# A minibinder against a PadR regulator

A glutamate on the target reached toward the start of one of the binder's helices, making hydrogen bonds to the backbone itself. It belonged to a largely helical site on a PadR N-terminal domain-containing transcription regulator from Actinomycetes, approached here with a 65-residue minibinder. All structures and outcomes below came from computational prediction, with nothing measured in an assay.

Target sequence: MNSTRLFILSALAKGGPMYGHQIRLAAQVDRTDLWTDIKAGSLYGALHRMEKDQVIETVRTEQAGSRPARTVYALTDTGRREFEAQRDEALRDCRLTPDPIDLALQSTFDMPAELLHAMVADRLRTIRANIESWKSLHAAAEPYIGGLEVLSFRHTELRLEAELTWHEELLASLDRTASGSDA

Starting binder: MKFDKNPSADDMIDLLDVLRAYKKAGGMFIGIAFMAAKKLLKESKLSEKEKAAFLREIEEIEDAP

Backbone model:
């Protein structure tokens, strides 16, 4: 799944024809920084590739005064079908996204115990900070959101709380192992 | 992704068009967009007069039927 490609398809499906800068602004107001790894520098490259793939098309090129010419993009029928297929699959697929830490923990047999402990403690501090940041964002957003947006905020909160609980258990387990190995 | 925290007045005009399109399309996920647009405007380096004018425009789009 290419997050940038899917975002562009979604923005055009929702917002209609847009030129590239408007798609970038759509990413800002959709707050893709909170839930994707989309990079602003990748948007124009993705637009060119998607046009070559015929999932988007140039509707017109506009020139306003001395500003650079602007290309307006729209979804093609192929692009709309791809968007709908990816959206529908995301709604059907309830599998948890794999977390690399699960595999990494299987390979810690050669690490100093104090290093592993420090890395897990660092993750825990980061998770706590993220929880506080998300709570602040949620409080600021509260007057503007309703319906499914409220549930989306709650979904992230629950996921962060689960991460907190698991990391606390992990750290406690590492402490017990270190104590037991002192014998 | 890093958001541009210093939009120009032209950027804000282009953003209003995005918000109008989103409002016309309807849906259950447009509230965060209006919140994010207001925050972007508030944190911008636009003049206070420009901020007040764009804020009114955003709120008019948000409050439209």
């Amino acid at each position: 799944m290419n997050s940038t490609r899917l975002f562009i398809l979604s923005a055009l499906a929702k917002g209609g024809p847009m030129y590239g800068h408007q798609i970038r602004l759509a990413a800002q107001v959709d707050r893709t920084d909170l839930w994707t790894d989309i990079k602003a520098g990748s948007l124009y490259g993705a637009l060119h590739r998607m046009e070559k793939d015929q999932v988007i098309e140039t509707v017109r090129t506009e020139q306003a005064g001395s500003r650079p010419a602007r290309t307006v993009y729209a979804l093609t029928d192929t692009g709309r079908r791809e968007f709908e297929a990816q959206r529908d699959e995301a709604l059907r697929d309830c599998r948890l996204t794999p977390d690399p830490i699960d595999l990494a923990l299987q390979s810690t047999f050669d690490m100093p115990a104090e290093l592993l402990h420090a890395m897990v403690a660092d993750r825990l501090r980061t998770i706590r900070a993220n929880i506080e940041s998300w709570k602040s964002l949620h409080a600021a957003a509260e007057p503007y959101i309703g319906g499914l947006e409220v549930l989306s905020f709650r979904h992230t909160e629950l996921r962060l709380e689960a991460e907190l609980t698991w990391h606390e258990e992990l750290l406690a387990s590492l402490d017990r192992t270190a104590s037991g190995s002192d014998a | 992704m890093k958001f541009d925290k210093n939009p120009s007045a032209d950027d804000m005009i282009d953003l209003l068009d995005v918000l109008r399109a989103y409002k016309k399309a309807g849906g259950m996920f447009i509230g965060i967009a209006f919140m994010a647009a207001k925050k972007l405007l508030k944190e911008s380096k636009l003049s206070e007069k420009e901020k007040a004018a764009f804020l009114r425009e955003i709120e008019e789009i948000e409050d439209a039927p």

That glutamate was target E149. Each design made one or two swaps in the best binder so far, called the parent, and was compared with it.

## The two helices and their connecting loop

Modeling suggested that, upon L15→G and I32→T, the binder lost much of its affinity for the target. In the first helix, L15 had rested against target L25 and V29. In the second, I32 had touched target F153 while its backbone bonded to E149. The variant could not be placed reliably. Both swaps removed nonpolar surface, and glycine also destabilizes helices, so either could have been responsible.

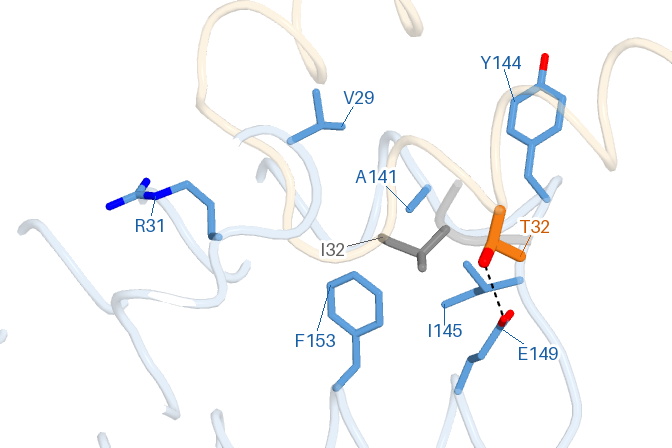
I32→T near target E149 and F153, with the old side chain gray, the new one orange and target residues blue. Each close-up shows one of several predicted models, with close polar atoms joined by dashes; the discussion ignores those that don't recur across predictions.

The D14→F mutant was expected to bind far less avidly than the parent. D14, in the first helix, had formed salt bridges with target R67 and R70 and a hydrogen bond with Y19. No dependable binding arrangement emerged. Phenylalanine offers neither charge nor a hydrogen-bonding side chain, and its bulk probably suited this polar spot poorly.

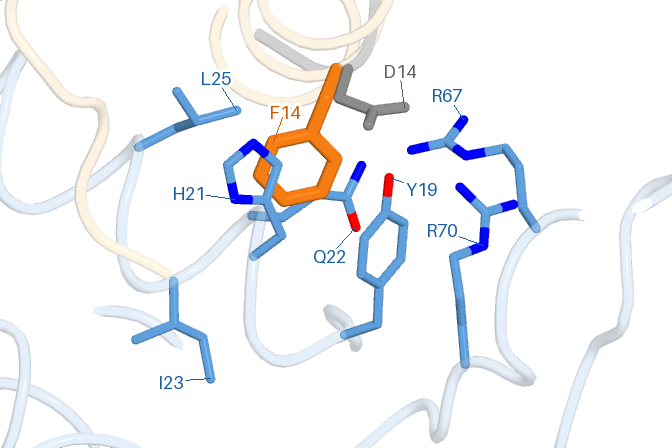
D14→F laid onto the parent's pose, near target Y19, R67 and R70.

The variant with V18→L and F29→Y, set against the parent, was a much weaker predicted binder. V18 in the first helix had touched target Q22, and F29 in the connecting loop had lain against L148 and E149. Although both swaps looked conservative, the complex became too uncertain to interpret or to single out either one.

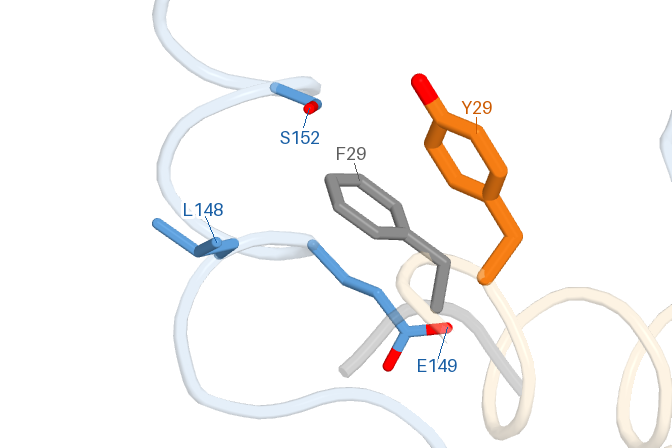
F29→Y laid onto the parent's pose, beside target L148, E149 and S152.

With G31→D, modeling suggested a large loss of affinity. G31 sat near the start of the second helix, its backbone hydrogen-bonded to target E149. The mutant found no convincing position on the target. Aspartate plausibly crowded this close approach and brought a negative charge up against the glutamate.

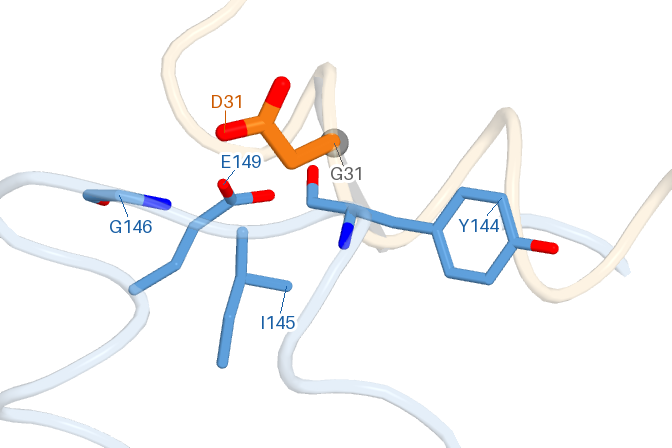
G31→D laid onto the parent's pose, near target G146 and E149.

The mutant combining D10→V and V18→T was predicted to bind much less avidly. D10, in the first helix, had paired with target R67, while V18 had met Q22. The swaps removed a charge and made a nonpolar side chain polar, but without a trustworthy model of the complex their effects could not be separated.

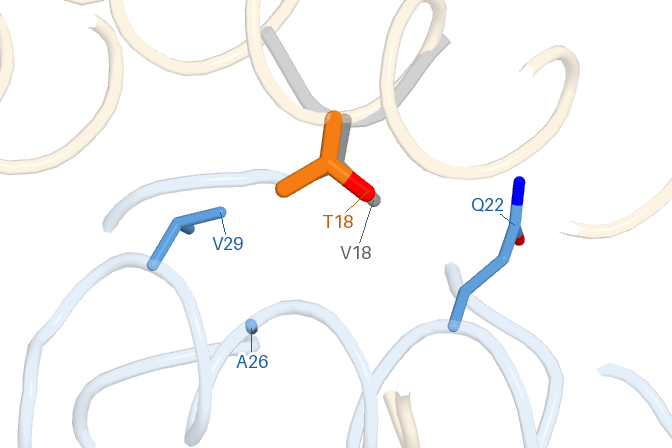
V18→T laid onto the parent's pose, facing target Q22, A26 and V29.

The M28→S and F29→N variant was a weaker computed binder than the parent. Both loop residues had covered target L148. Afterward, S28 only grazed E149, N29 rested against it, and neither reached L148. Farther away, binder D14 lost target Y19 and binder F3 lost D33. Small polar side chains seemed poor partners for the leucine, though neither swap was tested alone.

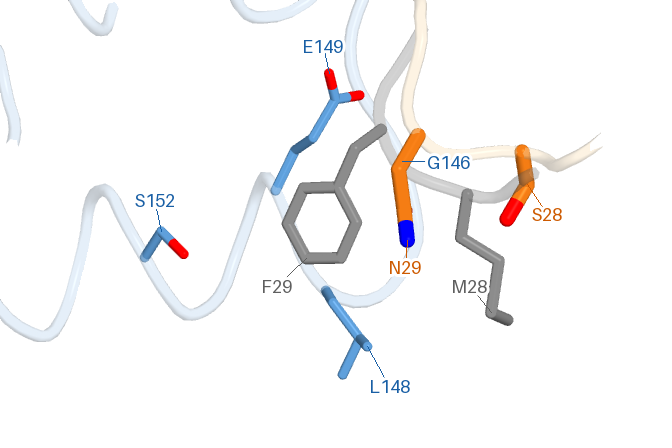
M28→S and F29→N beside target L148 and E149.

Modeling suggested that L15→A with I30→L sharply reduced affinity. Alanine shortened the side chain that had reached target L25 and V29, while leucine changed the branching at a position whose backbone had bonded to E149. The binder's placement was unresolved. Both designs that shrank L15 had fared badly, hinting that its bulk mattered, but each carried a second swap.

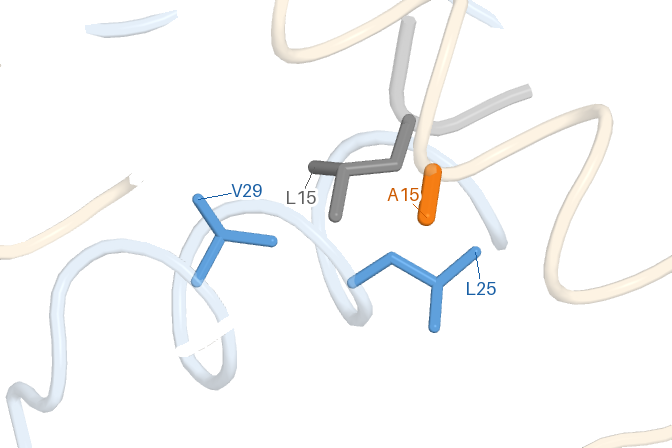
L15→A opposite target L25 and V29.

## Contacts along the helix faces

The mutant bearing D11→T and Y22→H was expected to bind more avidly than the parent. Both positions lay in the first helix. D11 had hydrogen-bonded to target H21, whereas T11 leaned on L25, a reasonable partner for its methyl group. H22 kept tyrosine's hydrogen bond to target D30, with less contact around K14 and G15. Binder A25 now touched target K14, while M1 and F3 shed some contacts. Either swap might have supplied the gain, and both were carried into the new parent.

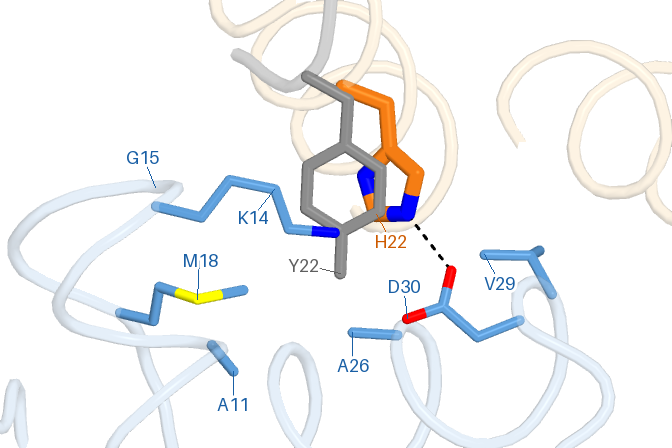
Y22→H near target K14, G15 and D30.

The V18→L variant, set against this parent, was a far weaker predicted binder. Valine had fitted against target Q22 and A26. Leucine kept A26 and reached M18 and L25, but left Q22. Meanwhile, binder L15 lost target L25, and binder A33 lost V29. The longer side chain apparently disturbed its neighbors' packing, outweighing its own new contacts.

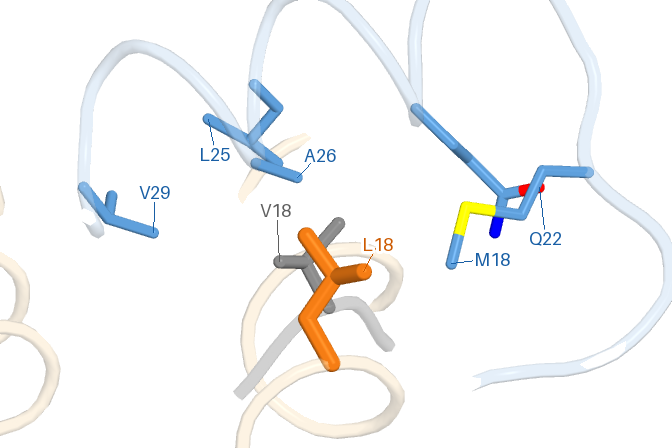
V18→L among target M18, Q22, L25 and A26.

When V18→L was paired with M35→V, modeling suggested a steep fall in affinity. M35, in the second helix, had lain along target A140, A141 and Y144. No credible complex was obtained. Since V18→L had been damaging alone, this design revealed little about position 35.

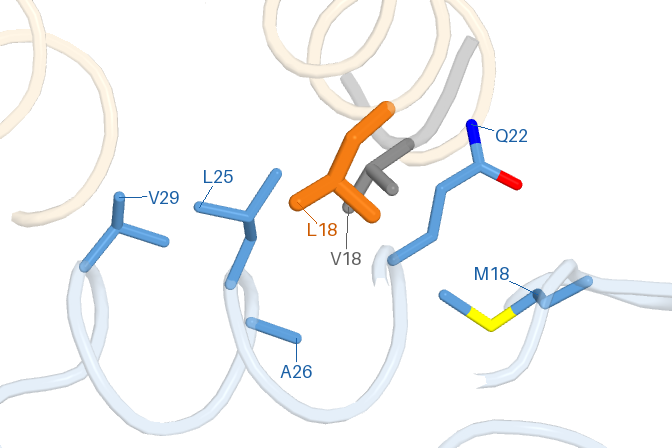
V18→L from the double swap, shown with target Q22, L25 and A26.

The single M35→V mutant was predicted to bind far less avidly than the parent. Valine still touched target A140 and A141 but no longer reached Y144, and binder F3's regained contact with A27 did not compensate. Methionine's long, flexible side chain can lie against an aromatic ring, and losing that reach was the likely cost.

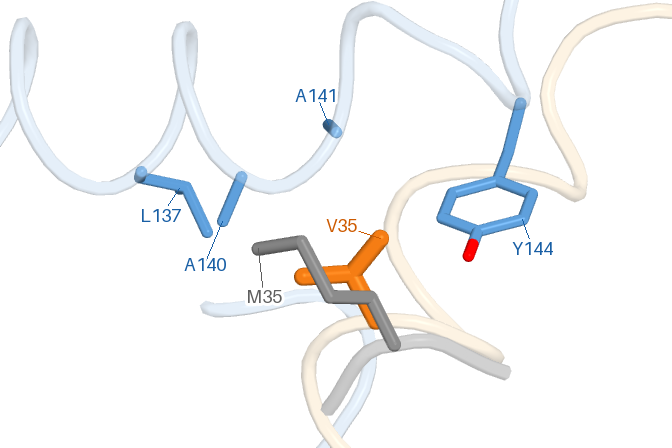
M35→V facing target A140, A141 and Y144.

The A25→I variant was a weaker binder than the parent in the prediction. At this position in the first helix, both side chains touched target K14, and binder T11 even gained contact with H21. The contacts did not explain the decline, although a branched side chain may have fitted less comfortably.

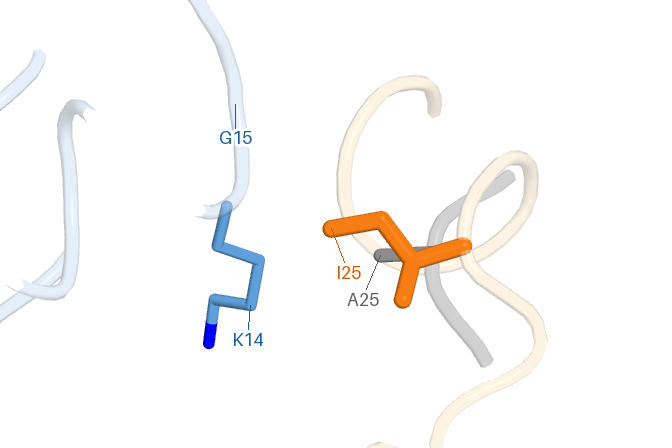
A25→I beside target K14 and G15.

## The N-terminal region and the surface around target Q28

Modeling suggested that, upon K2→F, the binder roughly retained its affinity. K2, in the N-terminal loop, had made a backbone hydrogen bond to target Q28, while F2 instead settled against I38 and A40. Binder M1 lost target A27 and A40, and binder D14 lost its salt bridge to R67. Gains and losses seemed to cancel, and the parent was kept.

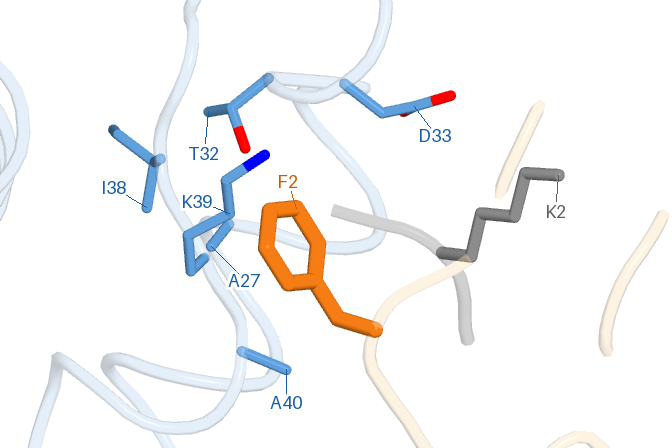
K2→F near target I38 and A40.

The D10→W mutant was expected to bind about as well as the parent. Tryptophan gave up the salt bridge to target R67 but packed against that arginine and P68. Binder D4 gained a backbone hydrogen bond to target S66, while M1 and F3 lost contacts. A broad ring could apparently stand in for the charge pair, but the swap was not carried forward.

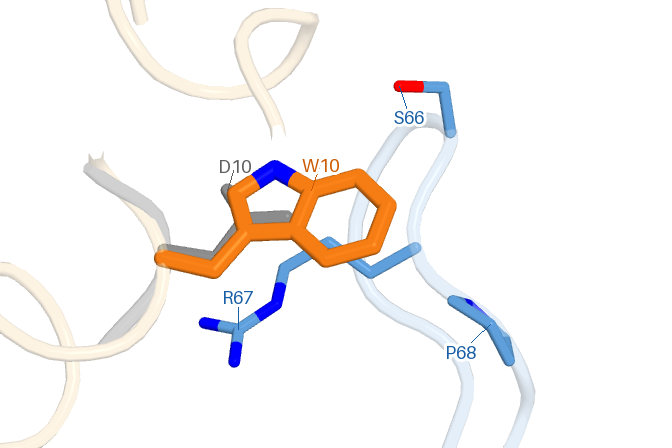
D10→W beside target S66, R67 and P68.

The L40→M variant, set against the parent, was a stronger predicted binder. L40, in the second helix, had made no persistent target contact, whereas M40 reached Q28. Binder D4 also gained a hydrogen bond to target Q28, T11 touched H21, and D14 formed a backbone hydrogen bond with Q22. The unbranched methionine may have closed a gap and helped its surroundings settle. This swap was kept.

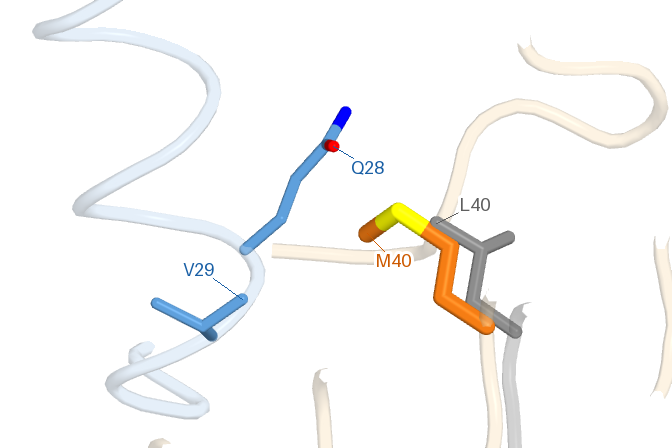
L40→M near target Q28 and V29.

## What the target wants from a binder

The best design overall carried D11→T, Y22→H and L40→M. Its modeled interface was confident, and its predicted binding was far better than that of the starting binder.

Final binder: MKFDKNPSADTMIDLLDVLRAHKKAGGMFIGIAFMAAKKMLKESKLSEKEKAAFLREIEEIEDAP

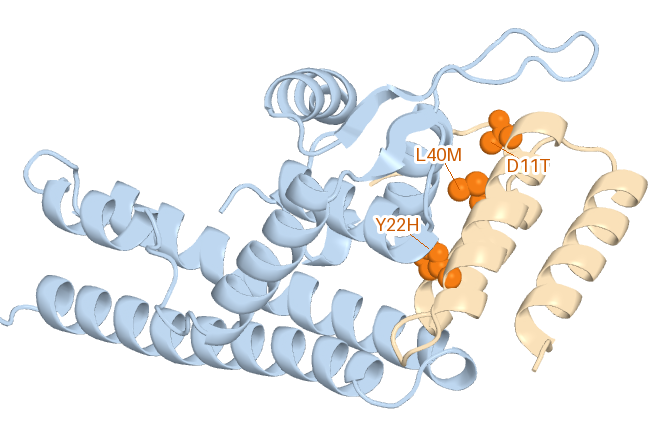
The whole final complex, with the target pale blue, the binder pale orange and side chains differing from the start as orange spheres.

The predictions favored a close fit at the main contacts. Single swaps supported aspartate at binder position 14 facing target R67 and R70, compact valine at 18 against Q22 and A26, glycine at 31 beside E149, and methionine at 35 reaching Y144. They also favored alanine at 25 beside target K14 and methionine at 40 against Q28.

Paired swaps gave less certain support for large nonpolar side chains at binder position 15 against target L25 and V29, at 28 and 29 over L148, and at 32 against F153. Threonine at 11 and histidine at 22 were favored as a pair, while positions 2 and 10 tolerated aromatics without a predicted benefit.

The changes to avoid, according to the models, were added bulk at 18 or 25, an aromatic in place of the acid at 14, a shortened side chain at 35, and a carboxylate at 31, where the binder's backbone met target E149.